User: The target is Polynucleotide kinase PNKP phosphatase domain-containing protein, from Actinomycetes.

Target sequence: MIFDMDGTLCDVRRIRHLIDGPGSFHAFHTASVDCPPHAWVVDAARAHHAAGRAVLVVTARSARYRHHTAWWLALHGVPSEAMWMRGRQDHRPDYAVKRDILASIRRRYRPVMAYDDNPEVIRLWREEGIGVEVVPGWDTTA

Starting minibinder: MSKEDREDIREKLRELFNSLDFSPEEILKVASRRKFFKGKSTEEILEILRSPEIQKLFKEAIEEFEK

Predicted complex (target, then binder):
């Protein structure tokens, strides 16, 4: 089971505006530590883990922010087995980053379902034969 | 939380940031070994870690680490 981080596990609607400002990614990721979960998504991750399914976090966040991300996952009890992130120098669109991540995942796993909110990434999952539970809120401002 | 407890938590955060293995499981393991968290359930520990006081310590520690 694949879980996206921003807008999927983590409700970033209150801080999305920070991306538009100066130093925007650092401010956004610093503030993300305080964001609430999408409770139903975290509950779904726990249910899959209890059923014996691997919970895999796949995020387009830069690996520069791995500590922020790991802290948040721990605080909200997400039973993740592994996490893949955008490389520090990787500036490609999210779907291109996640396509490469999926190739890496498939070396050890057979993912059958993903949770995601980004329309272009949802298209990627579907093109790859992965079912998608769409998380609402992509176009929502806090 | 005492001043001694705050400083213990800050020191362990520094150690975690220097760790090659910074994961949710490692964070919980380190927390459960702290005197302040002794005898608390996983859920109690998580509630305390989400508190504004602990979040402030985390943010201070990560800014120090990144300087």
């Amino acid at each position: 089971m694949i879980f996206d981080m921003d807008g999927t596990l983590c409700d970033v609607r209150r801080i999305r505006h920070l991306i538009d400002g100066p130093g925007s990614f650092h401010a956004f990721h610093t503030a993300s530590v305080d964001c609430p979960p999408h409770a139903w998504v975290v509950d779904a991750a726990r249910a899959h883990h209890a059923a014996g399914r691997a919970v895999l976090v796949v995020t387009a966040r830069s690996a520069r922010y791995r500590h922020h991300t790991a802290w948040w996952l721990a605080l909200h009890g997400v039973p993740s087995e592994a996490m893949w992130m955008r490389g520090r120098q990787d500036h490609r669109p999210d779907y291109a980053v996640k396509r490469d991540i999926l190739a890496s995942i498939r070396r050890r796993y057979r993912p059958v379902m993903a949770y995601d909110d980004n329309p272009e990434v949802i298209r990627l999952w579907r093109e790859e034969g992965i079912g998608v539970e769409v998380v609402p809120g992509w176009d929502t401002t806090a | 939380m005492s001043k001694e407890d705050r400083e213990d938590i800050r020191e362990k955060l520094r150690e975690l940031f220097n760790s090659l293995d910074f994961s949710p499981e490692e964070i919980l393991k380190v927390a459960s070994r702290r005197k302040f968290f002794k005898g608390k359930s996983t859920e109690e520990i998580l509630e305390i870690l989400r508190s504004p006081e602990i979040q402030k310590l985390f943010k201070e520690a990560i800014e120090e680490f990144e300087k």

All structures and binding effects here are computed predictions, not measurements.

Up, down, or flat: how does the binder substitution Phe17Asp affect binding?

Advisor: Down, by prediction. Phe17, in the binder's first helix, rests against target His67. With aspartate, no reliable complex emerges, probably because a small charged group cannot replace the ring's packing. The starting design remains the parent sequence.

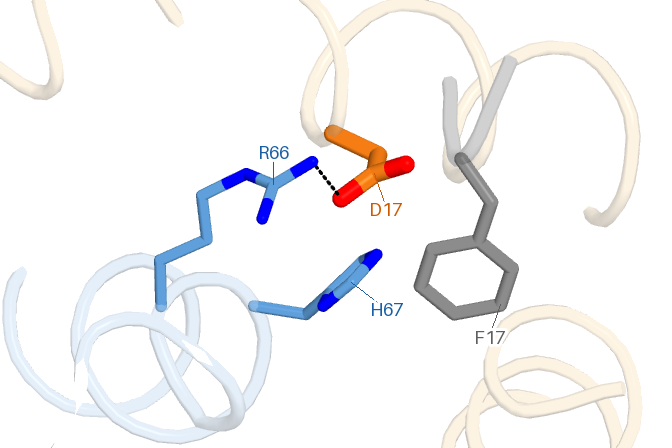
Phe17Asp beside target Arg66 and His67, with the old side chain gray, the new one orange and target residues blue. The close-ups each come from a single predicted structure, whose polar contacts are dashed; the text follows the consensus of the predictions, so the two can differ.

User: Characterise the effect of Phe22Gln on binding.

Advisor: Unfavourable: predicted binding suffers. This binder loop residue lies against target His67 and Ala70, and the glutamine variant cannot be placed confidently. The patch seems to prefer a nonpolar partner.

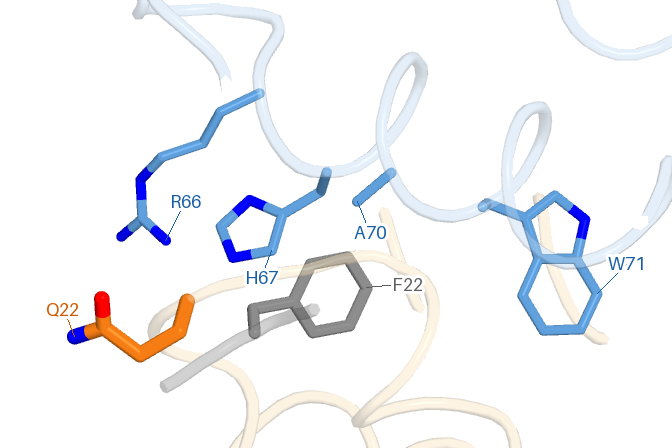
Phe22Gln overlaid on the parent's pose, near target Arg66, His67, Ala70 and Trp71.

User: Were the binder to carry Glu66Leu, how would it fare against the parent sequence?

Advisor: Better, the predictions say, so Leu66 is kept. Both side chains, at the end of the fourth helix, only graze target His26, Arg64 and His68, so the contacts do not explain the gain.

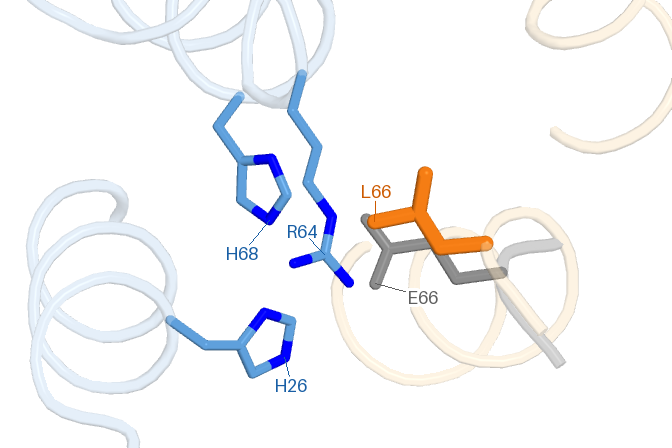
Glu66Leu with target His26, Arg64 and His68.

User: Does Glu25Lys disrupt association with the target?

Advisor: No, association is predicted to improve, and Lys25 joins the parent sequence. Neither residue at this second-helix position touches the target consistently. Reversing the charge may help through longer-range electrostatics.

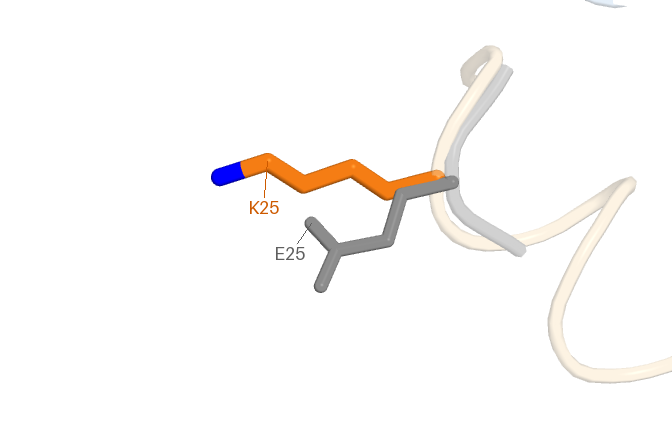
Glu25Lys, with no target residue close enough to draw.

User: Is Gln55Tyr worth synthesizing if my goal is tighter binding?

Advisor: No, it is predicted to bind far worse. From the fourth helix, Gln55 hydrogen-bonds to target Asp34, Trp71 and the backbone of Val33. Tyrosine leaves no dependable binding mode, presumably because its bulky ring cannot reproduce the amide's arrangement of donor and acceptor.

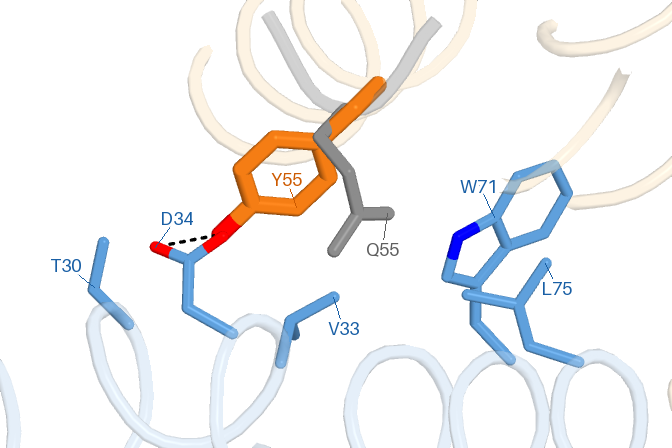
Gln55Tyr among target Thr30, Val33, Asp34, Trp71 and Leu75.

User: Does a variant with Phe17Tyr and Phe65Asp bind more tightly than the parent sequence?

Advisor: No, far less tightly in the model. Both phenylalanines, from the first and fourth helices, press on target His67, and the variant has no convincing placement. Losing nonpolar cover there is a plausible cause, though this round cannot separate the substitutions.

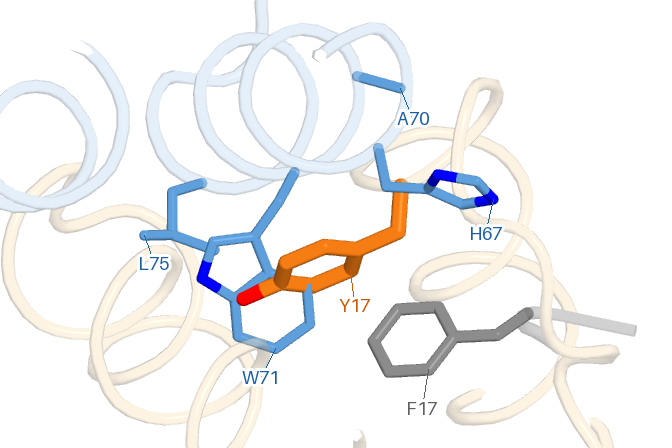
Phe17Tyr overlaid on the parent's pose, with target His67, Ala70, Trp71 and Leu75.

User: Up, down, or flat: what do Phe22Tyr and Leu49Arg together do to binding?

Advisor: Down, as modelled. Tyr22 hydrogen-bonds to target His67 instead of packing against it, keeps Ala70 and adds Trp71. Arg49, in the third helix, keeps target Leu75 and also reaches Trp71. Binder Leu20 replaces Phe17 against target His67, while binder Pro24 loses target Leu73 and Ala74. The new contacts apparently fail to repay the lost packing.

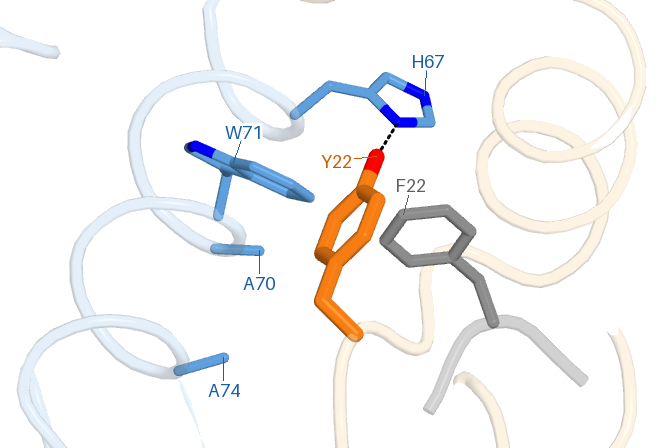
Phe22Tyr with the parent overlaid on the new pose, near target His67, Ala70, Trp71 and Ala74.

User: How would you characterise Leu46Gln?

Advisor: Favourable: predicted binding improves, and Gln46 is carried forward. Leu46, in the third helix, leans on target Leu75. Glutamine preserves that contact and adds a hydrogen bond to the backbone of target Ala74, which probably accounts for the gain.

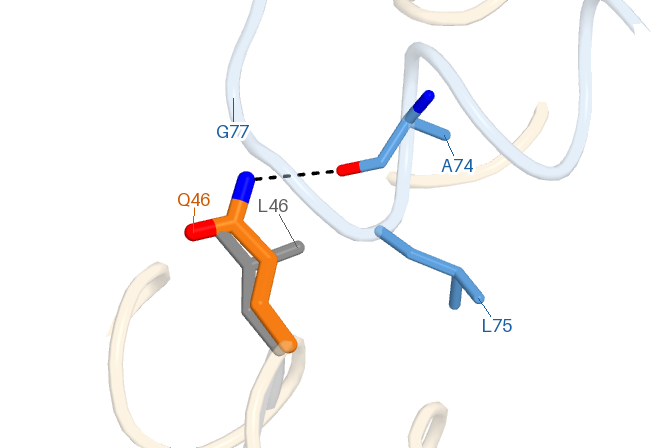
Leu46Gln beside target Ala74, Leu75 and Gly77.

User: How would a binder carrying Ile27Tyr fare?

Advisor: Far worse than the parent sequence, by prediction. Ile27, in the second helix, nestles against target Ala70, Trp71 and Ala74. With tyrosine the complex becomes uncertain, suggesting too little room for a long aromatic side chain.

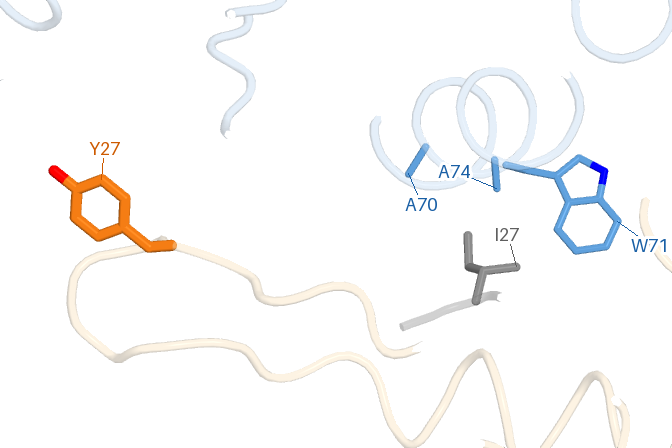
Ile27Tyr overlaid on the parent's pose, with target Ala70, Trp71 and Ala74.

User: Does combining Glu63Ser with Phe65Thr disrupt association?

Advisor: Yes, predicted association is severely disrupted. In the parent's fourth helix, Glu63 hydrogen-bonds to target His26 and Phe65 covers target His67. Both contacts vanish, probably because the replacements are too short, although binder Lys59 gains target Thr30. Neither substitution can be blamed alone.

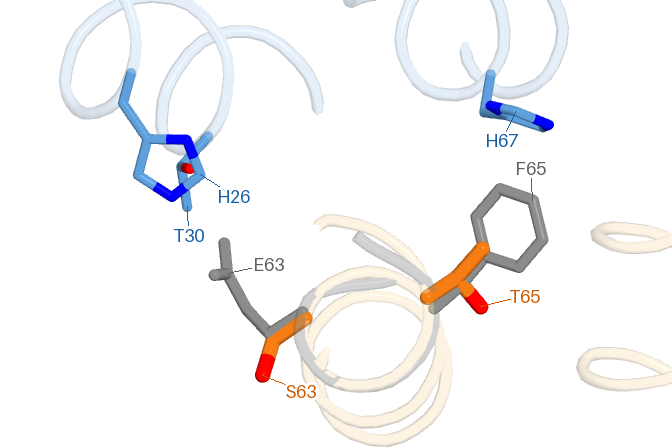
Glu63Ser and Phe65Thr with target His26, Thr30 and His67.

User: Is Leu66Tyr worth making for tighter binding?

Advisor: No, it is expected to bind worse. Where leucine only brushes the target, tyrosine hydrogen-bonds to its His67 and Arg64 backbone. However, binder Phe58 loses target His68, and binder Ile62 loses target His67. That packing may matter more than the added bonds.

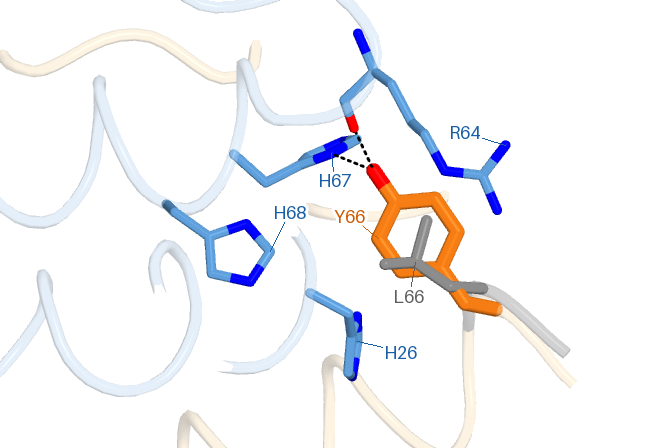
Leu66Tyr with target His26, Arg64, His67 and His68.

User: Does Lys59Arg bind more tightly than the parent sequence?

Advisor: No, less tightly, as computed. Both residues form a salt bridge from the fourth helix to target Asp34, but only lysine also lies against target Val33. Shape seems to count here alongside charge.

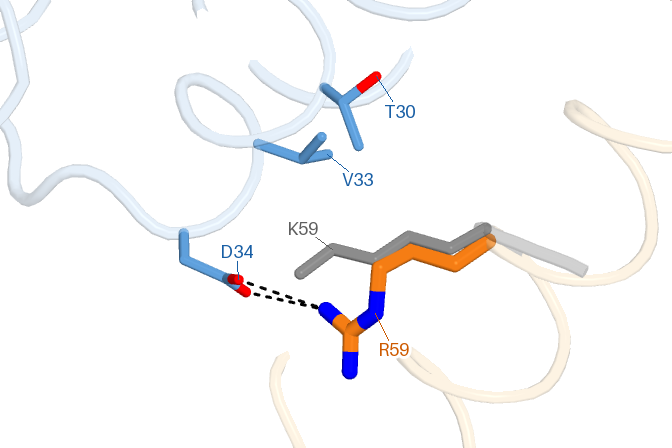
Lys59Arg beside target Thr30, Val33 and Asp34.

User: Up, down, or flat for Phe22Met with Glu63Asp?

Advisor: Up, by prediction, and both enter the parent sequence. Met22 stays against target His67 but gives up Ala70, while Asp63 retains the hydrogen bond to target His26. Binder Leu49 gains target Trp71, and binder Lys59 gains target Thr30. A flexible hydrophobe and a shorter acid may let the binder settle better, but their separate contributions are unknown.

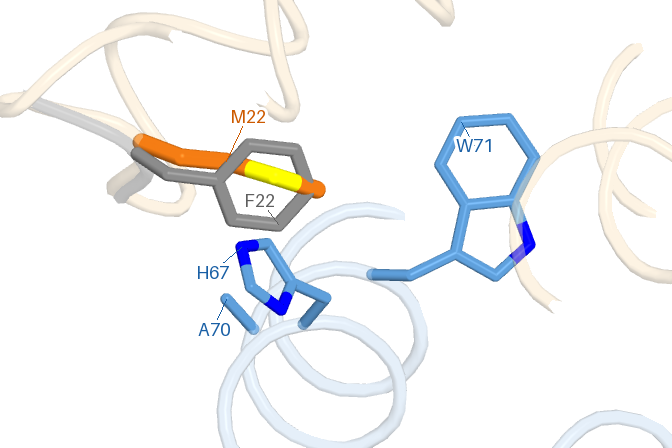
Phe22Met with target His67, Ala70 and Trp71.

User: Characterise the effect of Leu16Ile.

Advisor: Strongly unfavourable for predicted binding. Neither residue at this first-helix site holds a lasting target contact. Yet binder Phe17 loses its backbone hydrogen bond to target His67, binder Gln55 its bond to target Asp34, and binder Pro24 cedes target Ala70 to binder Met22. Isoleucine's branching near the backbone may shift the binder's internal packing.

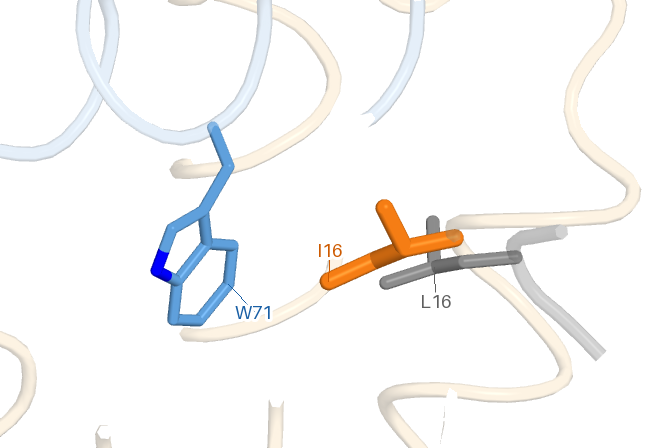
Leu16Ile with target Trp71.

User: Were the binder to carry Phe36Leu, how would it compare?

Advisor: Far worse than the parent sequence, in the model. Phe36 sits in a binder loop without persistent target contact, yet the leucine variant finds no trustworthy docking. Interface contacts offer no explanation; the ring may support the binder's fold.

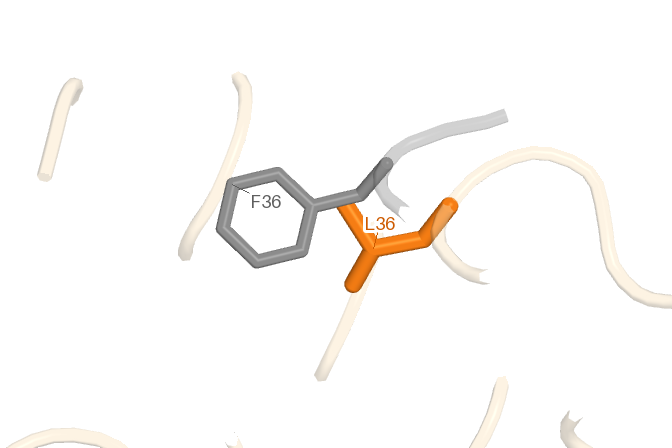
Phe36Leu overlaid on the parent's pose, with no target residue close enough to draw.

User: Does Met22Gln disrupt association?

Advisor: Yes, a large disruption is predicted. Methionine lies against target His67, whereas glutamine again leaves the binder's placement unresolved. Since the two are similar in size, polarity is the likelier problem.

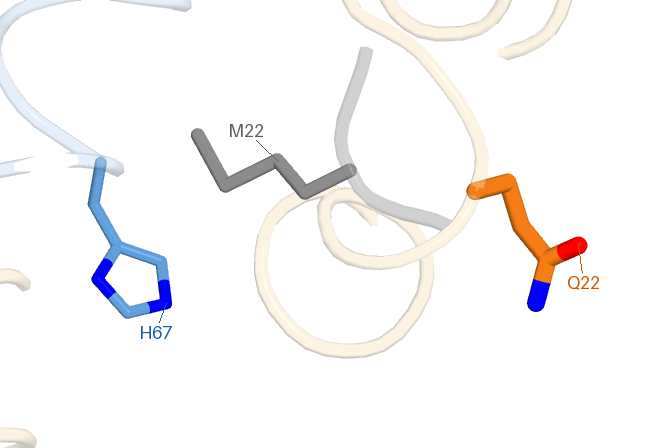
Met22Gln overlaid on the parent's pose, beside target His67.

User: Is Leu49His with Lys59Thr worth synthesizing?

Advisor: No, its predicted binding is far worse. Leu49 touches target Trp71 and Leu75, while Lys59 lies along target Thr30 and Val33 and pairs with Asp34. The variant yields no credible complex. Added polarity at 49, lost charge and reach at 59, or both could be responsible.

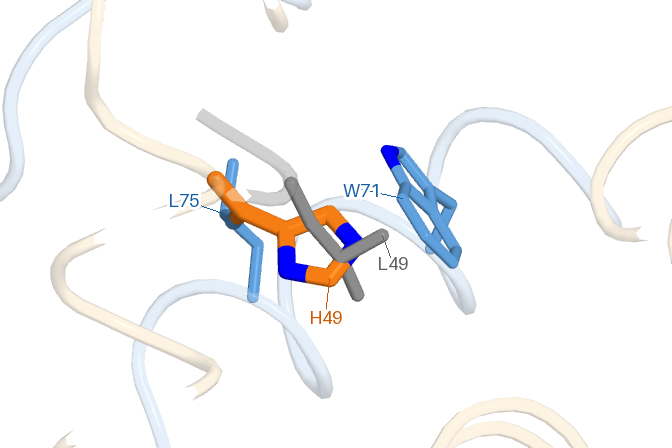
Leu49His beside target Trp71 and Leu75.

User: Does Glu4Lys with Leu16Ile bind more tightly than the parent sequence?

Advisor: No, far less tightly, by prediction. In the first helix, position 4 makes no stable target contact either way, and Ile16 now just skims target Trp71. Binder Pro24 loses target Ala70, and binder Ile54 loses target Trp71. Given its result alone, Leu16Ile could explain the drop.

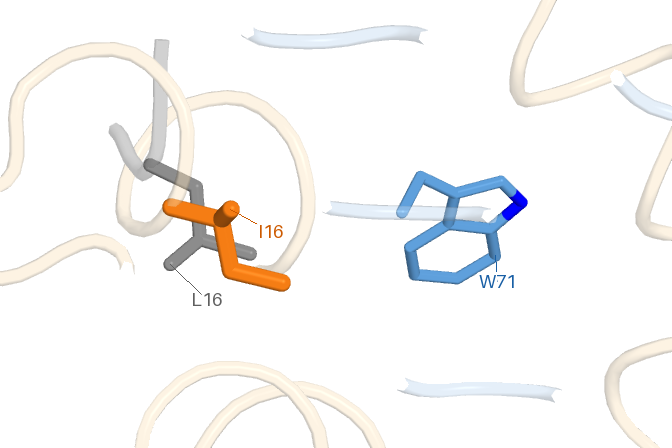
Leu16Ile near target Trp71.

User: Which design is best overall, and what does this target want?

Advisor: The best carries Phe22Met, Glu25Lys, Leu46Gln, Glu63Asp and Glu66Leu, and is predicted to bind far better than the start, with a confidently modelled interface.

Its sequence: MSKEDREDIREKLRELFNSLDMSPKEILKVASRRKFFKGKSTEEIQEILRSPEIQKLFKEAIDEFLK

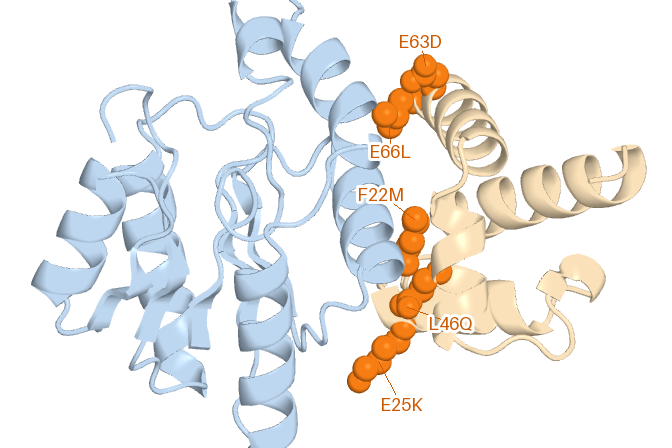
The final complex, with the target pale blue, the binder pale orange and side chains that differ from the start as orange spheres.

The predictions favour nonpolar cover along the target helix running through His67, Ala70, Trp71, Ala74 and Leu75. The binder supplies this with aromatic Phe17, Phe58 and Phe65, alongside Leu13, Met22, Pro24, Ile27, Leu28, Leu49, Ile54 and Ile62.

Around that packing, they favour well-fitted polar groups on the binder: glutamine at 55 for target Val33, Asp34 and Trp71, glutamine at 46 for the target's Ala74 backbone, lysine at 59 for target Asp34, and an acid at 63 for target His26. They also prefer binder Leu16, Lys25, Phe36 and Leu66, despite little or no direct contact.

They argue against aspartate at binder position 17, glutamine at 22, tyrosine at 27 or 55, and new hydrogen bonds that come at the expense of existing packing.